# Designing a minibinder against Finegoldia Cas6

The surface this binder covers lies on the CRISPR-associated endoribonuclease Cas6 from Finegoldia, and it consists mainly of a helix, a neighbouring strand and the loop that follows that strand. The binder, 69 residues long, meets it with two helices and their connecting loop. Every structure and binding effect here comes from computation, and none has been measured.

Target sequence: MRFDVNITLSDKEIPKDKNRMFLSFIKHNLSKNNKKCFEELYGKGITNRKSFAMASYLPGAIFNENTITIPNKKIKLTISVVDMELGVEIFNSMMGSANSTYRYKDCELTTTSVKLLREKRIENSNEIFKTLSPIVIRDHVREDNKDWFYDLSDAKGQEIFVRNLKYQLEEEFPESKYFLDELEVEVLKNKKTVAKNYGINVQCNLCVLKINAKSEILEHIYKSGVGSYKSQGFGLFDII

Starting design: NDDSFESLLRALLRMRRWALSESASFGADEDNIDNFLYILRELQRAFKGNPSKVEAFEEFIRYFERKLQ

Predicted complex (target, then binder):
Amino acid sequence: MRFDVNITLSDKEIPKDKNRMFLSFIKHNLSKNNKKCFEELYGKGITNRKSFAMASYLPGAIFNENTITIPNKKIKLTISVVDMELGVEIFNSMMGSANSTYRYKDCELTTTSVKLLREKRIENSNEIFKTLSPIVIRDHVREDNKDWFYDLSDAKGQEIFVRNLKYQLEEEFPESKYFLDELEVEVLKNKKTVAKNYGINVQCNLCVLKINAKSEILEHIYKSGVGSYKSQGFGLFDII
Amino acid sequence: NDDSFESLLRALLRMRRWALSESASFGADEDNIDNFLYILRELQRAFKGNPSKVEAFEEFIRYFERKLQ
Repeated sequence: MRFDVNITLSDKEIPKDKNRMFLSFIKHNLSKNNKKCFEELYGKGITNRKSFAMASYLPGAIFNENTITIPNKKIKLTISVVDMELGVEIFNSMMGSANSTYRYKDCELTTTSVKLLREKRIENSNEIFKTLSPIVIRDHVREDNKDWFYDLSDAKGQEIFVRNLKYQLEEEFPESKYFLDELEVEVLKNKKTVAKNYGINVQCNLCVLKINAKSEILEHIYKSGVGSYKSQGFGLFDII
Repeated sequence: NDDSFESLLRALLRMRRWALSESASFGADEDNIDNFLYILRELQRAFKGNPSKVEAFEEFIRYFERKLQ
């Protein structure tokens, strides 16, 4: 399930740590409008926690040292959810806050509309994906207790991306495990970038990927997003 | 389970109400109604092994289709 949330801002300046603000906004709407859904996403002691993927569209954005300037004070969030029931509950929570204002620090976010999107049908064994939000390729080295962030332009980065994607699919879509050997990723375009995320600079990838896999795997990737930190506003695709 | 399905139907009734209200906040244009009908068809297909659930979705779909005529 995929939908847009249209938001107006009280101020054209927003924090550079923007995903933190957007996730706080979504969490607020869930806590206010749907405590059951809030507990499924944020509750304590949950195993196999359900999630959603997110991207933001910031028209005319100017990136400053500590802020982002949005000249027209209008932004759009795209939310994608593999679990259709969860998607309906999140949609209803955003609609429940239509024309309501949420304050985050010195910024006010007003929900103006929530629009259902028609998901593209995937019937073929290959698709071309474009990032709506950047992909994070994280590898945690236990010996050093450090995170490594990879560039999808590098052979090593592509190796770690495919490995992590297979782990994600085994967890989220267990039936896929019999078809993971058929999974192939070709990088058509990539731009390395850095995003501020919860106070830390995170290396990530804006890309166009050709992915060959069983159509059900491609559909899962499309709905769920990919990569590290995908629940924090990274790794959402569109099909081109 | 029946409680989860009843919860889903109540959530879909809320979405339907907003889709039909001509609310600018829902974007009550033809694309939103068509997208909602599409979602109902996808859910109906996911429950194809359960005739009572398929019929419940068919009732929602017929109601929206009448509103588009």

Each candidate makes one replacement in the best design so far and is compared with that design.

## The two helical faces

Is the I39→F variant a stronger binder?

Result: Yes, it is predicted to be stronger, and F39 is carried forward. On the binder's second helix, I39 rests against target M1, M84 and L116. Phenylalanine keeps M1 and L116 and exchanges M84 for V88. Its larger ring plausibly fills this hydrophobic patch more completely.

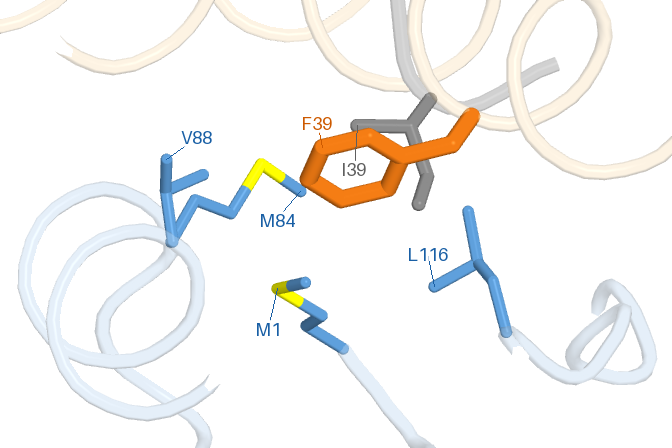
I39→F beside target M1, M84, V88 and L116, with the old side chain gray, the new one orange and target residues blue. In every panel, a dashed line is a polar contact in that particular model; the text follows the consensus of the predictions, so the two can differ.

Is A11→F predicted to strengthen or weaken binding?

Result: It is predicted to weaken it greatly. A11, on the first helix, makes a backbone hydrogen bond to target N92. Phenylalanine reaches target V88 but loses that bond, while binder L8, L12 and M15 each lose a contact. The ring probably keeps the helix from settling close to the target.

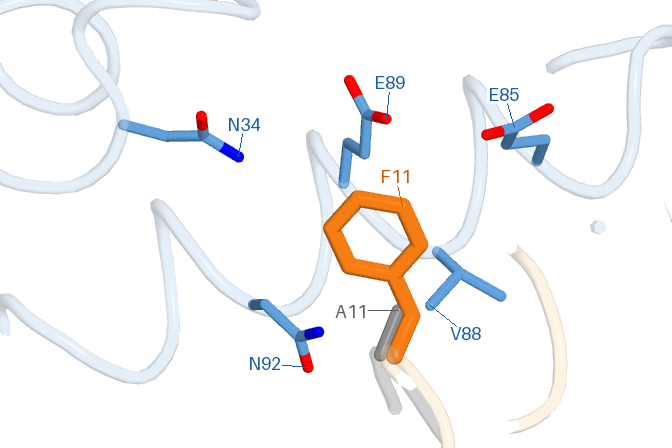
A11→F with target N34, E85, V88, E89 and N92.

After N35→Y, how well does this design bind?

Result: Probably less well than before. N35, on the second helix, hydrogen-bonds to the backbone of target L116. Tyrosine lies against target K115, L117 and R118 but gives up that bond, and the salt bridge from binder D31 to K115 also goes. A short amide seems better suited to reaching the backbone here.

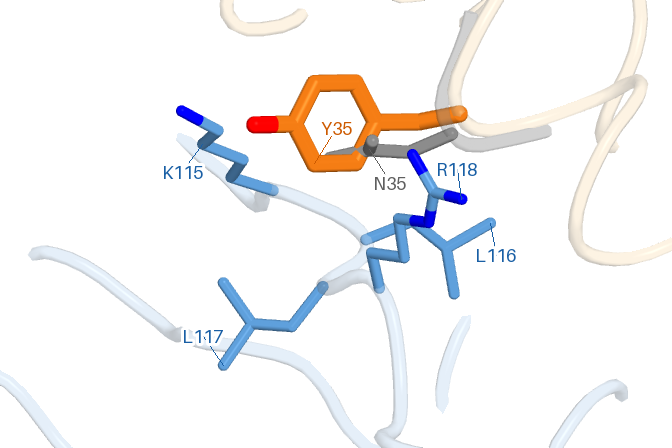
N35→Y with target K115, L116, L117 and R118.

Does E42→D raise, lower or preserve binding?

Result: It is predicted to preserve it, and E42 stays. This second-helix glutamate forms a salt bridge with target R121. The shorter aspartate loses the bridge and sits near the like charge of target E119. That these changes cost so little suggests the bridge contributes little.

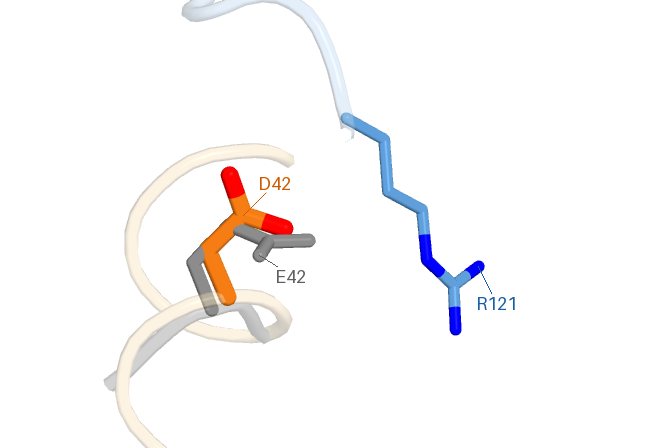
E42→D with target R121.

## Along the first helix

Does L12→Q hurt binding?

Result: Yes, it is predicted to hurt badly. Binder L12 makes a hydrophobic contact with target V88, and with glutamine there the computation finds no reliable bound arrangement. Burying a polar amide against valine is a likely cost, although there are no trustworthy new contacts to inspect.

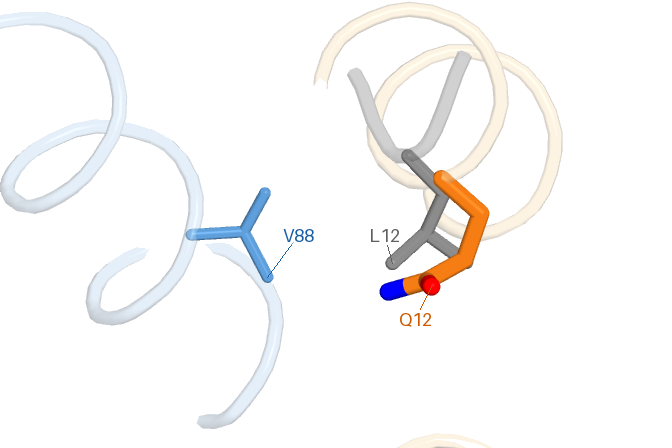
L12→Q with target V88.

Is the L12→R variant a stronger binder?

Result: No, it is predicted to be far weaker. Arginine puts a charge where leucine meets target V88, and again the binder's placement is uncertain. Together, the two candidates suggest that position 12 needs a nonpolar side chain.

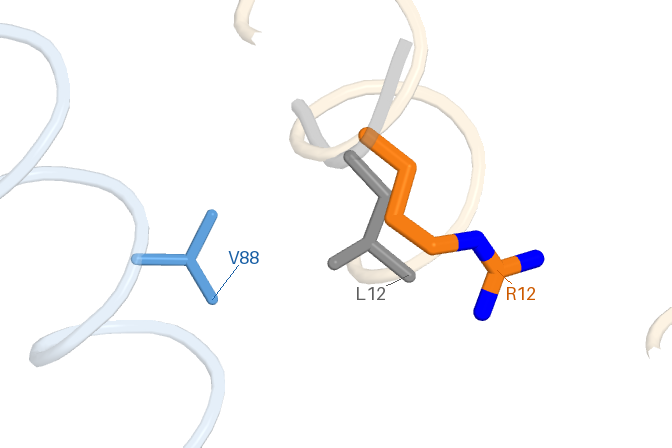
L12→R with target V88.

Is L8→N expected to strengthen or weaken binding?

Result: It is expected to weaken it sharply. Binder L8, a turn before L12, lies against target E85. Asparagine touches target M84 instead, and L12 loses its contact with V88. Leucine is more hydrophobic and favors a helix more, so it may help keep this stretch seated.

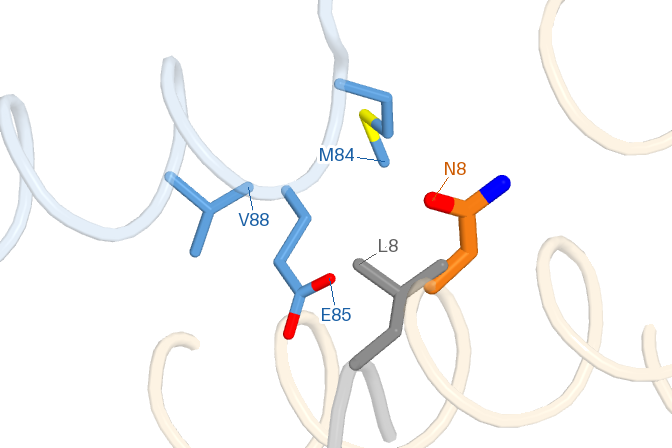
L8→N with target M84, E85 and V88.

After W18→I, how well does the design bind?

Result: Probably about as well as before, so W18 remains. Farther along the first helix, tryptophan covers target F91 and M95, whereas isoleucine touches N92 and M95. Both keep a nonpolar contact with M95, which suggests that a large aromatic ring is optional here.

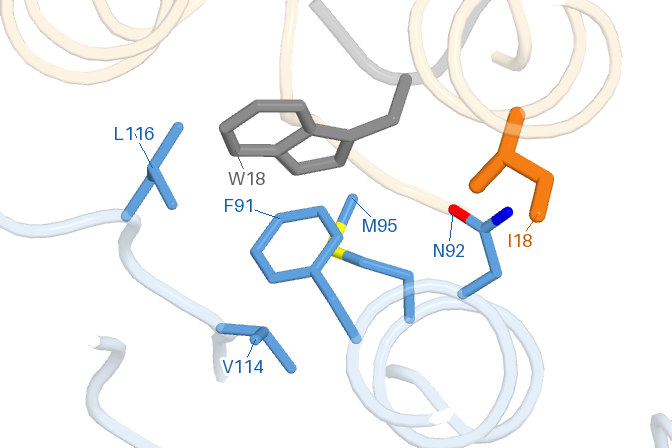
W18→I with target F91, N92, M95, V114 and L116.

## The connecting loop and the start of the second helix

Does S25→A raise, lower or preserve binding?

Result: It is predicted to raise it, and A25 joins F39 in the best design so far. In the binder's loop, S25 only grazes target N99. Alanine nestles against target M95, and its backbone hydrogen-bonds to that of target V114. A small nonpolar side chain may let the loop settle against the strand.

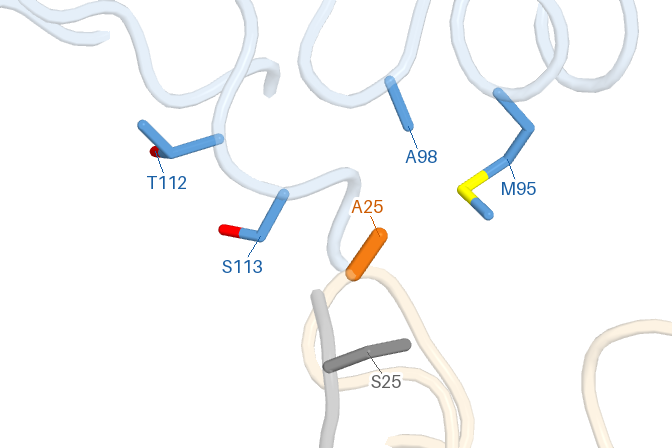
S25→A with target M95, A98, T112 and S113, the old binder overlaid on the new pose.

Does A24→R hurt binding?

Result: Yes, predicted binding falls. A24, also in the loop, just brushes target S113, and arginine finds no lasting partner. Binder W18 shifts from target N92 and G96 toward F91 and L116, but the contacts offer no clear explanation for the loss.

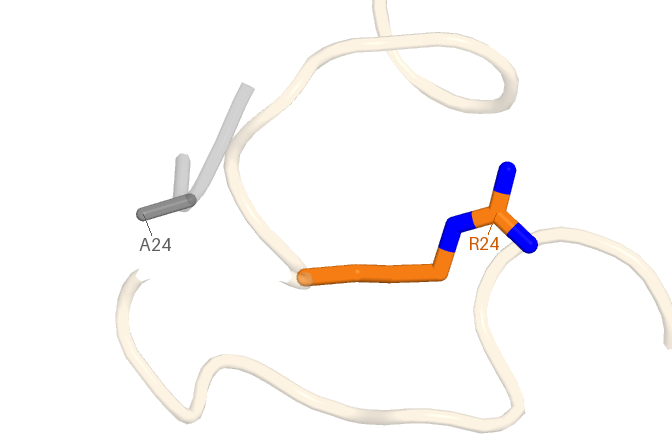
A24→R, with the old binder overlaid on the new pose and no target residue near enough to draw.

Is the N32→D variant a stronger binder?

Result: No, it is modelled as weaker. Early in the second helix, N32 hydrogen-bonds to the backbone of target V114 and L116. Aspartate trades those bonds for a salt bridge with target K115. An amide can both donate and accept hydrogen bonds, whereas a carboxylate only accepts, which probably makes asparagine the better partner for a strand edge.

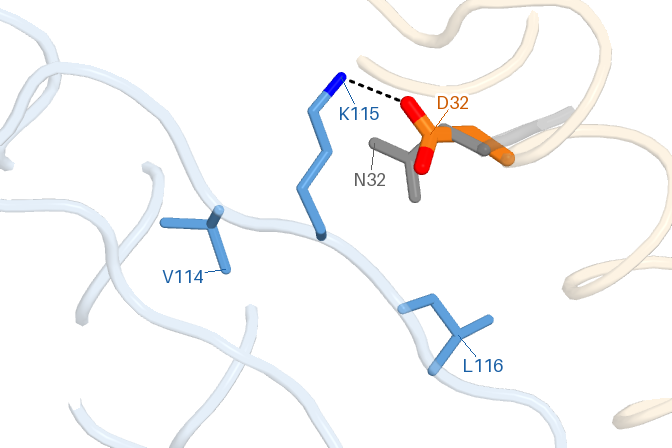
N32→D with target V114, K115 and L116.

Is N35→F predicted to strengthen or weaken binding?

Result: It is predicted to weaken it. Phenylalanine keeps the second helix in contact with target L116 and R118 and adds L117, but loses the hydrogen bond to the L116 backbone. Tyrosine loses the same bond, so aromatic packing seems a poor substitute for it.

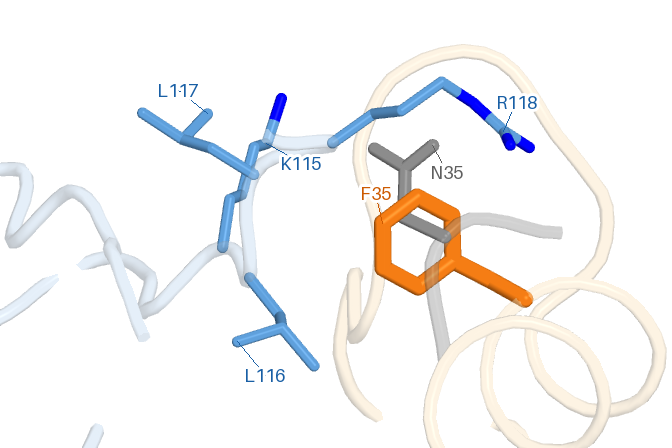
N35→F with target K115, L116, L117 and R118.

## The middle of the interface and its rim

After M15→E, how well does the design bind?

Result: Probably far less well than before. From the first helix, M15 reaches into the hydrophobic cluster of target M1, F91 and L116. Glutamate leaves all three, touching target V88 and hydrogen-bonding to N92 instead. The new bond apparently cannot repay the lost packing and the cost of a charge near nonpolar surface.

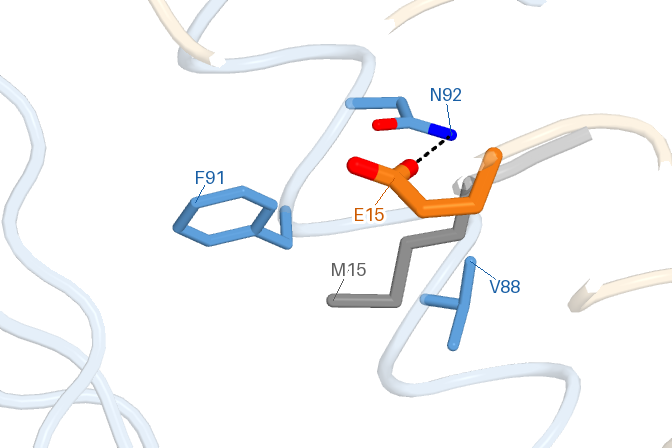
M15→E with target V88, F91 and N92, the old binder overlaid on the new pose.

Does A25→Q raise, lower or preserve binding?

Result: It is predicted to lower it greatly. The loop loses both alanine's contact with target M95 and its backbone bond to V114, and glutamine merely skims target N99. Serine skims N99 too but fares much less badly against alanine, so glutamine's bulk probably adds to the cost of a polar group.

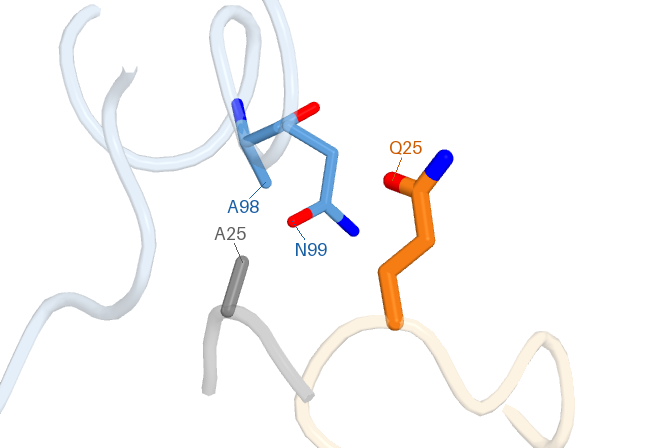
A25→Q with target A98 and N99, the old binder overlaid on the new pose.

Does Y38→W hurt binding?

Result: No, it is predicted to help, and W38 is kept. On the second helix, Y38 lies against target R118. Tryptophan holds that contact and extends to target E119. Its broader ring plausibly covers more of these long side chains, outweighing the lost contacts of binder A25 with target M95 and binder F39 with target L116.

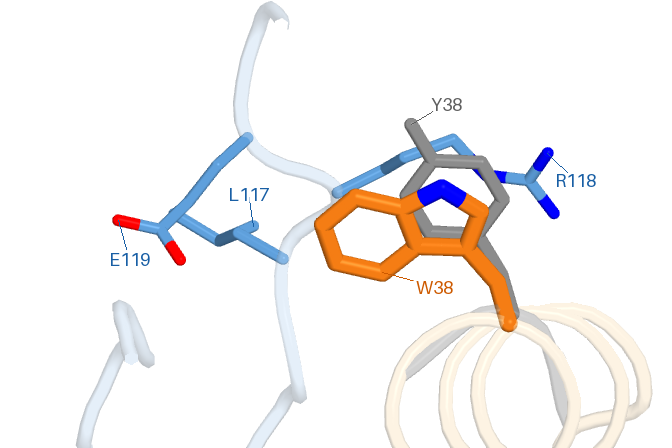
Y38→W with target L117, R118 and E119.

## What this surface asks of a binder

The best design overall carries S25→A/Y38→W/I39→F. It is predicted to bind far better than the starting design, and its interface is modelled with confidence.

Final design: NDDSFESLLRALLRMRRWALSESAAFGADEDNIDNFLWFLRELQRAFKGNPSKVEAFEEFIRYFERKLQ

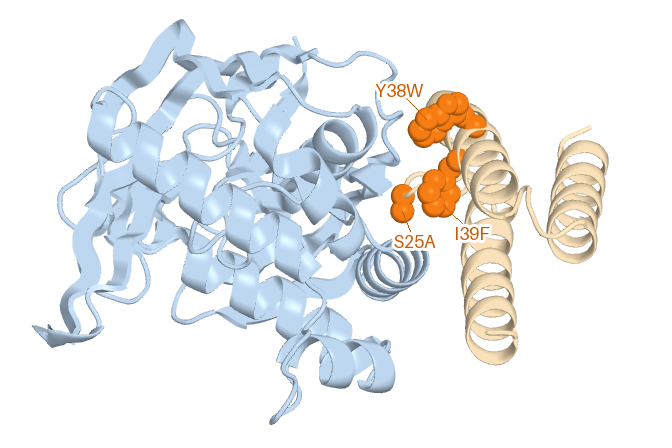
The final complex, with the target pale blue, the binder pale orange and the side chains that differ from the start as orange spheres.

The predictions favor a hydrophobic centre, with binder L12, M15 and F39 covering target M1, V88, F91 and L116, and binder L8 beside E85. They favor alanine at binder positions 11 and 25, where backbone hydrogen bonds reach target N92 and V114. Along the target's strand they favor the amides of binder N32 and N35, and over target R118 and E119 the broad ring of W38. Binder position 18 tolerates isoleucine as well as tryptophan, and position 42 takes either acidic residue.

The changes they disfavor are polar or charged side chains at binder positions 8, 12 and 15, bulky ones at 11 and 25, and arginine at 24. They also disfavor giving up hydrogen bonds to the target's backbone for a salt bridge at 32 or aromatic packing at 35.